Fitting a nanobody to an M23 peptidase domain

An aromatic ring, a charged side chain and an exposed stretch of backbone each ask for a different partner, and this site on a peptidase M23 domain-containing protein from Anaerotruncus has all three close together. A nanobody has to cover the greasy surfaces while compensating the polar groups for any water it displaces. All structures and binding effects described here are computed predictions, not measurements.

The target sequence: MSQRLTLPFKDMCITAGYKHPQYLKEWGWPHYGVDCYDPNTHDVLALGDGEVIVAGQDGPTLTGKLSRLGMVTVLVYRDVLCNDGKVRDLTARTYHHASVKIKAGDKVRRGQVIAQYGNTGANTSGPHLHIELDTDTKYPTLAPGVSVTASNRIINTQAEYAKAGGLSDSTINPAKVWFVGDGQSIAGAVGSWCAQSDLAVPKLLGETQEQPDYKVMYEDLKDRYERLHSGLEALLK

The starting nanobody: DVQLQESGGGLVQAGGSLRLSCAASGSLLDFKSVGWWRQAPGKEREFVARIKLDGDIELADSVKGRFTISIDSAENTLALQMNRLKPEDTAVYYCFAFDFDPYWGQGTQVTVSS

Numbering runs sequentially along each chain, without an antibody scheme. Each step is made on, and compared with, the best design so far, called the parent.

The first step changes serine 33 to methionine in CDR1. The serine hydrogen-bonds to the backbone of target Trp27. Predicted affinity drops far below the parent's. No reliable complex emerges, and a plausible reason is that a long side chain lacks room so near the target's backbone.

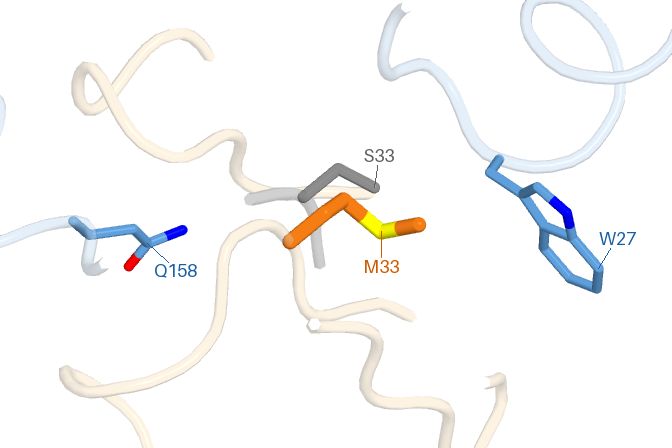
Serine 33 to methionine near target Trp27 and Gln158, with the old side chain gray, the new one orange and target residues blue. Throughout, dashed lines are the polar contacts of just the one model drawn; the text goes by what most predictions agree on, which may be fewer bonds.

Next come aspartate 30 to tyrosine in CDR1 and phenylalanine 98 to isoleucine in CDR3. The aspartate grazes target Thr61, Leu62, Thr63 and Thr149, while the phenylalanine rests against target Tyr23, Trp27 and Trp29. The pair seems to hurt predicted binding badly. The binder has no convincing placement, perhaps because isoleucine cannot replace a ring among aromatics, though either change could be responsible.

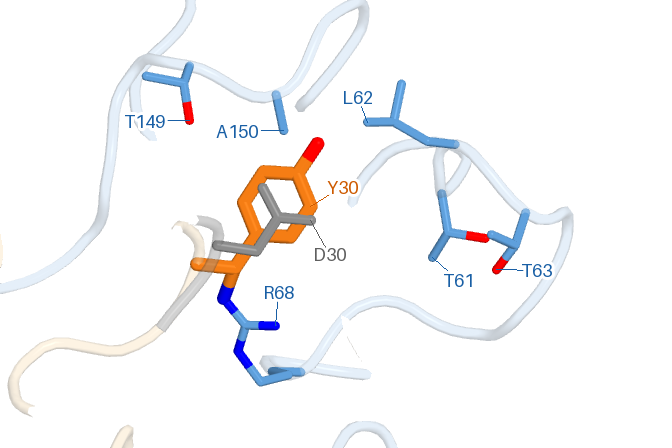
Aspartate 30 to tyrosine near target Thr61, Leu62, Thr63 and Thr149.

Within CDR3, phenylalanine 98 to leucine is paired with phenylalanine 100 to valine. The first ring meets that aromatic cluster, and the second lies against target Leu69, Tyr95 and His130. For this variant, expected affinity falls steeply. There is no dependable structure to inspect, but shrinking both rings probably leaves both patches poorly filled.

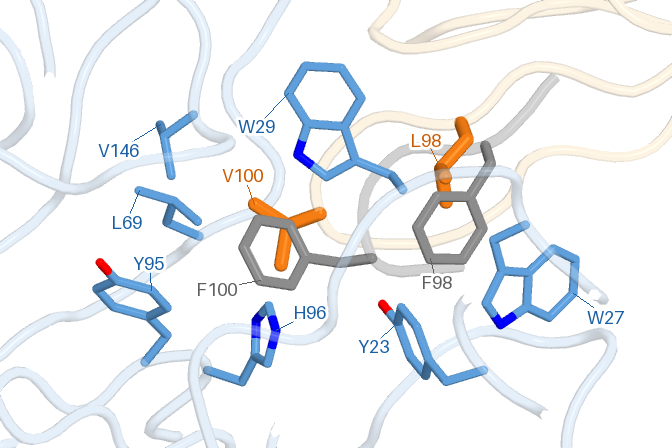
Phenylalanine 98 to leucine and phenylalanine 100 to valine, with target Tyr23, Trp27, Trp29, Leu69 and Tyr95.

Another CDR3 step takes phenylalanine 96 to methionine and phenylalanine 100 to tyrosine. The former touches target Trp27, the latter target Leu69, Tyr95 and His130. Binding is computed to be tighter, and this becomes the parent. Both new residues keep the same partners, so the contacts don't explain the gain. Tyrosine does offer a hydroxyl to a partly polar pocket, but neither change can be credited alone.

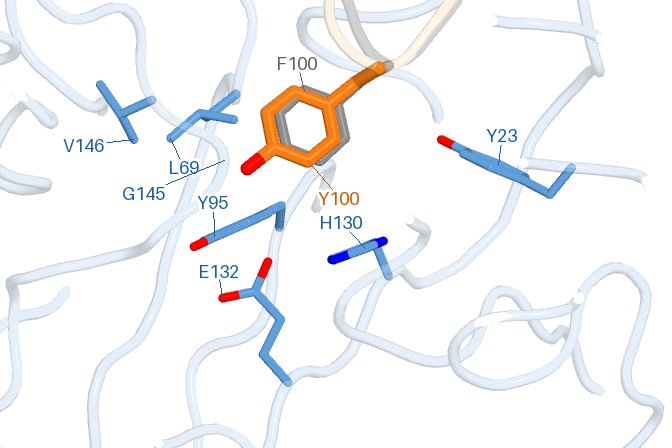
Phenylalanine 100 to tyrosine among target Leu69, Tyr95, His130 and Glu132.

Further along CDR3 are proline 102 to tryptophan and tyrosine 103 to asparagine. The proline sits on target Trp27, and the tyrosine leans on target Arg68 while hydrogen-bonding to the backbone of target Gly121. Modelled affinity is greatly decreased, and no clear binding arrangement remains. Replacing a rigid proline with something bulky may distort the loop, and asparagine offers the arginine much less surface.

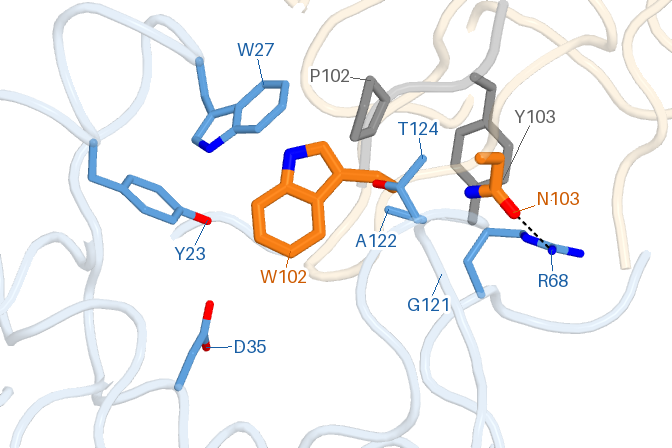
Proline 102 to tryptophan and tyrosine 103 to asparagine near target Trp27, Arg68 and Gly121.

Aspartate 30 to tyrosine now comes with tyrosine 100 to asparagine. In this parent the aspartate only brushes target Thr63 and Arg68, while binder Tyr100 occupies the pocket at target Leu69, Tyr95 and His130. The combination appears very harmful to predicted binding. The complex is too uncertain to read. Asparagine may underfill the pocket, although the new ring at position 30 could also interfere.

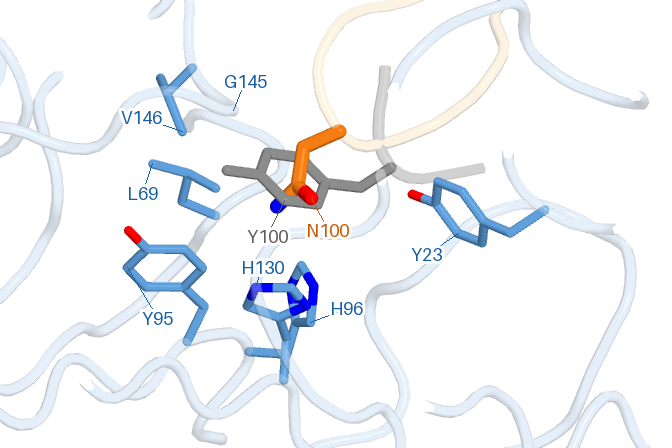
Tyrosine 100 to asparagine beside target Leu69, Tyr95 and His130.

The following step combines serine 27 to methionine in CDR1 with arginine 50 to tryptophan in CDR2. The serine has no lasting contact, whereas the arginine hydrogen-bonds to the backbone of target Glu26 and touches target Trp27 and Gly28. Expected affinity falls far below the parent's, with no trustworthy placement. The arginine is the likelier loss, since tryptophan lacks its flexible reach toward backbone carbonyls, but the changes aren't separated.

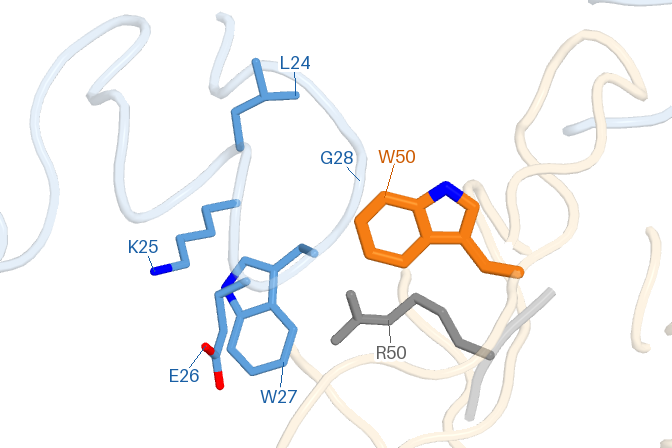
Arginine 50 to tryptophan near target Lys25, Glu26, Trp27 and Gly28.

Then come phenylalanine 31 to arginine in CDR1 and leucine 53 to glutamine in CDR2. The phenylalanine lies against target Arg68, and the leucine against target Trp29 and Gln158. The computed result is weaker binding, so the parent stays. The binder shifts, its Arg31 still touching target Arg68 but bringing positive charges together, and its Gln53 keeping only target Trp29. Repulsion and lost nonpolar contact may both contribute.

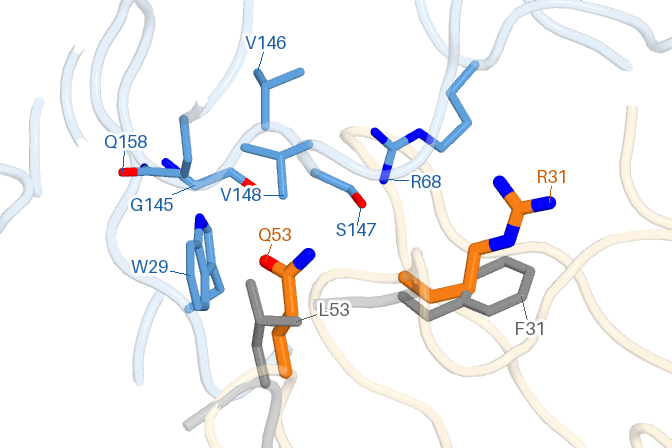
Phenylalanine 31 to arginine and leucine 53 to glutamine, with target Trp29, Arg68 and Gln158.

Aspartate 30 to leucine is tried with tyrosine 100 to threonine. The aspartate skims target Thr63 and Arg68, and the tyrosine contacts target Leu69, Tyr95 and His130. This variant has much lower predicted affinity and no settled position on the target. A short side chain again seems a poor substitute in the pocket, though a change at position 30 again clouds the reading.

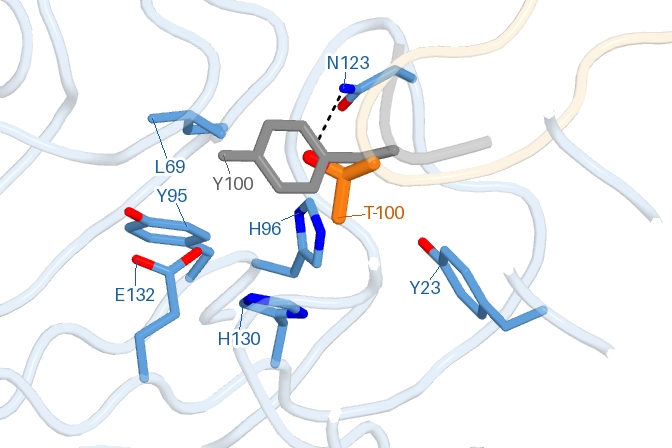
Tyrosine 100 to threonine among target Leu69, Tyr95, His130 and Glu132.

Back in CDR1, serine 33 to valine replaces the hydroxyl that bonds to the backbone of target Trp27. The change seems to help predicted binding and is carried forward. Valine gives up the hydrogen bond and only lightly touches target Trp27, Gly28 and Trp29, so the contacts offer little explanation. Possibly a compact nonpolar group suits these tryptophans where the longer methionine doesn't fit.

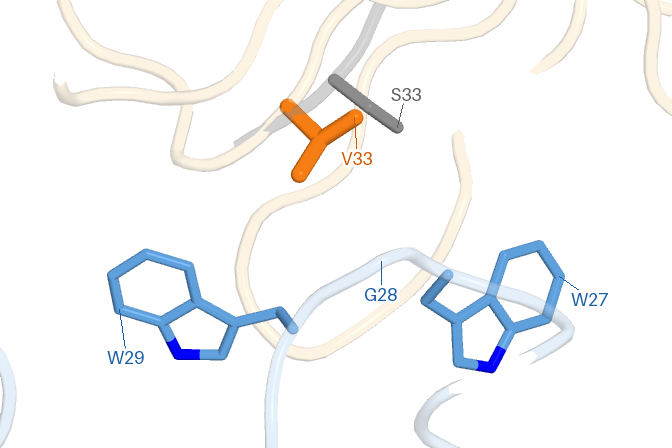
Serine 33 to valine beside target Trp27, Gly28 and Trp29.

In CDR3, phenylalanine 98 to isoleucine is now joined by aspartate 99 to glutamate. The ring contacts target Tyr23, Trp27 and Trp29, and the aspartate forms a salt bridge with target Arg68. For this pair, modelled affinity falls sharply and no credible complex results. Glutamate keeps the charge, which points suspicion at the lost ring, although its extra length could upset the bridge.

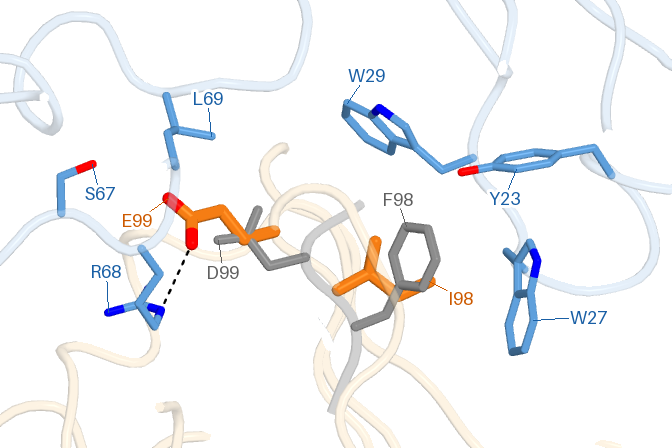
Phenylalanine 98 to isoleucine and aspartate 99 to glutamate near target Tyr23, Trp27, Trp29 and Arg68.

The next changes are lysine 32 to phenylalanine in CDR1 and leucine 53 to isoleucine in CDR2. Both old residues touch target Trp29. The leucine also meets target Gln158 and Tyr161, its backbone hydrogen-bonding to that glutamine. Computed binding is essentially unaltered, and the parent is kept. Both replacements hold target Trp29, and the isoleucine retains target Tyr161 but loses Gln158. Gains elsewhere may compensate: binder Val33 meets target Trp29, binder Trp37 meets target Glu26, and binder Lys52 bonds to the backbone of target Gly28.

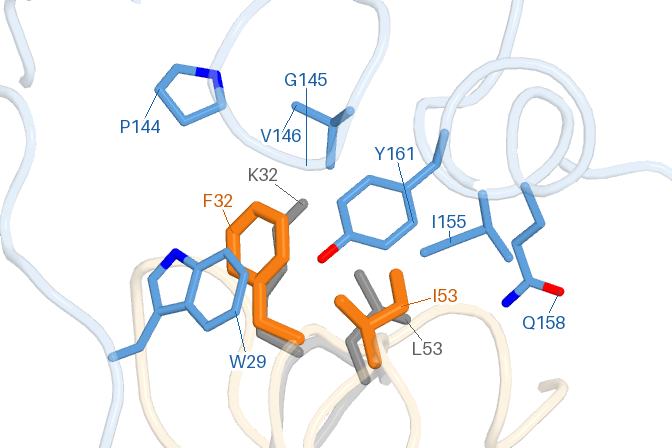
Lysine 32 to phenylalanine and leucine 53 to isoleucine, with target Trp29, Gln158 and Tyr161.

Tyrosine 100 to glutamine is made alone, replacing the ring that lies against target Leu69, Tyr95 and His130. Predicted affinity is decreased relative to the parent. Glutamine keeps those neighbors, adds target His96, and hydrogen-bonds to target His130 and, through its backbone, to target Tyr23. Binder Trp37 and Lys52 gain the same contacts as in the previous step, but binder Leu53 loses target Gln158 and binder Asp101 loses its bond to target Ser125. The new polar contacts apparently don't repay the loss of a broad ring and the accompanying rearrangement.

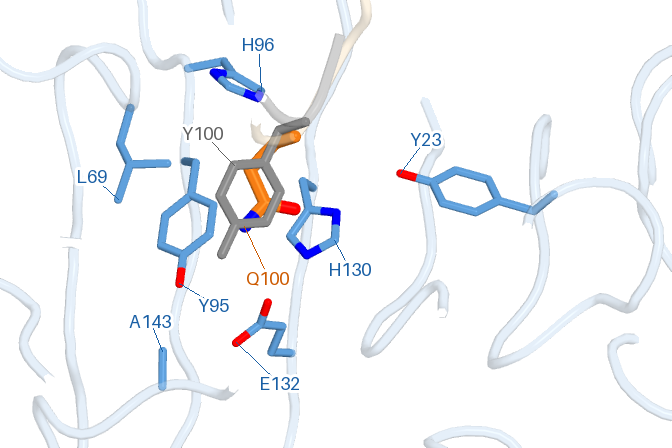
Tyrosine 100 to glutamine among target Tyr23, Leu69, Tyr95, His96 and His130.

Lysine 32 to leucine in CDR1 is paired with lysine 52 to glycine in CDR2. These lysines rest on target Trp29 and Gly28 respectively. The step looks severely damaging to predicted binding and leaves the binder's placement unresolved. Since position 32 accepted phenylalanine in another pairing, glycine is the stronger suspect, as it removes a side chain and may loosen CDR2.

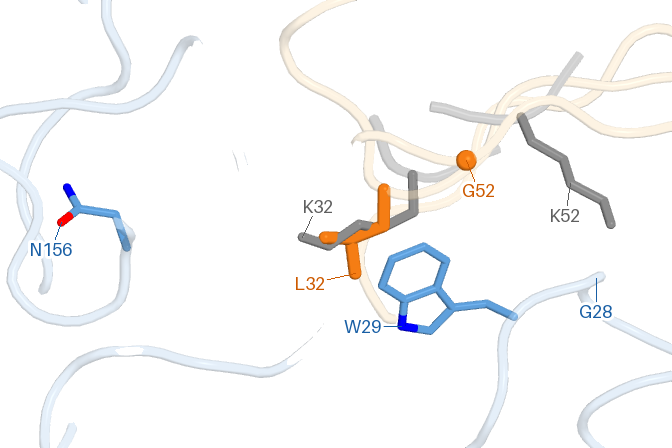
Lysine 32 to leucine and lysine 52 to glycine near target Gly28, Trp29 and Asn156.

Glycine 26 to tyrosine in CDR1 comes with leucine 53 to isoleucine. The glycine scarcely reaches target Lys65, while the leucine contacts target Trp29, Gln158 and Tyr161. Expected affinity rises, and both changes are kept. The tyrosine spreads over target Thr61, Lys65 and Arg68. The isoleucine preserves the leucine's contacts, including the backbone hydrogen bond, and adds target Thr157, while binder Lys52 bonds to the backbone of target Gly28. The added ring is an appealing explanation, but it is never tested alone.

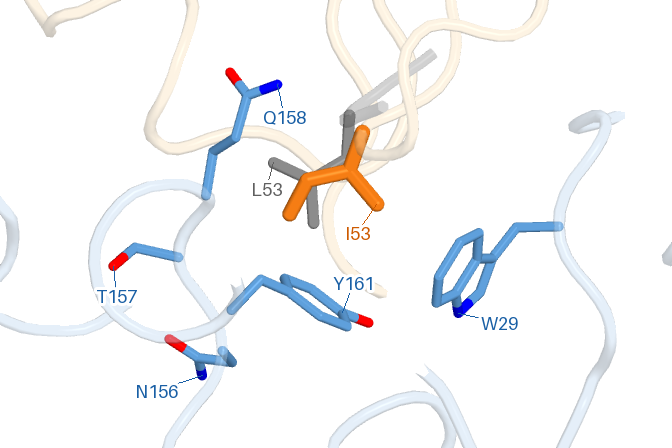
Leucine 53 to isoleucine beside target Trp29, Thr157, Gln158 and Tyr161.

That design is the best overall. It carries Tyr26, Val33, Ile53, Met96 and Tyr100, has a confidently modelled interface, and is predicted to bind far better than the start.

Its sequence: DVQLQESGGGLVQAGGSLRLSCAASYSLLDFKVVGWWRQAPGKEREFVARIKIDGDIELADSVKGRFTISIDSAENTLALQMNRLKPEDTAVYYCMAFDYDPYWGQGTQVTVSS

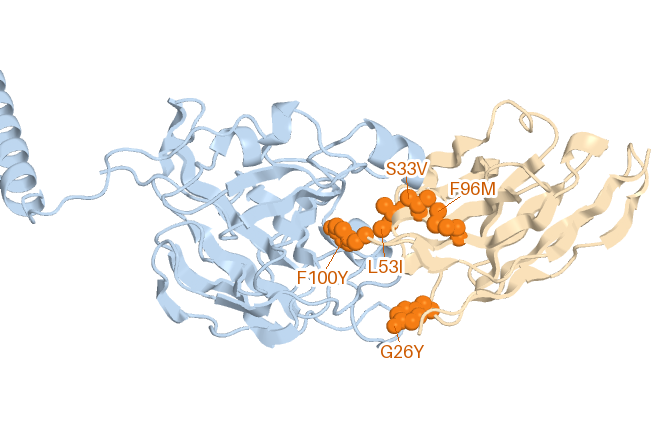
The whole final complex, with the target pale blue, the binder pale orange and side chains that differ from the start as orange spheres.

For this target, the predictions favor two aromatic anchors in the binder's CDR3: Phe98 against target Tyr23, Trp27 and Trp29, and Tyr100 against target Leu69, Tyr95 and His130. In the final model that tyrosine also hydrogen-bonds to target Glu132. Every variant lacking either ring fares worse, though only position 100 is tested alone. Around target Arg68, they favor a negative charge and flat rings, supplied by binder Asp99, Tyr26, Phe31 and Tyr103. Beside target Trp29, they favor a compact side chain such as valine at binder position 33 and a branched nonpolar one at 53.

The target's exposed backbone is served by polar side chains, with binder Arg50 and Lys52 bonding to target Lys25, Glu26 and Gly28, and binder Asp101 to the target loop from Asn123 to Ser125. The predictions argue against methionine at binder position 33 and against giving up either anchor ring. On the softer evidence of paired changes, they also discourage a positive charge next to target Arg68 and the replacement of binder Arg50, Lys52, Pro102 or Tyr103.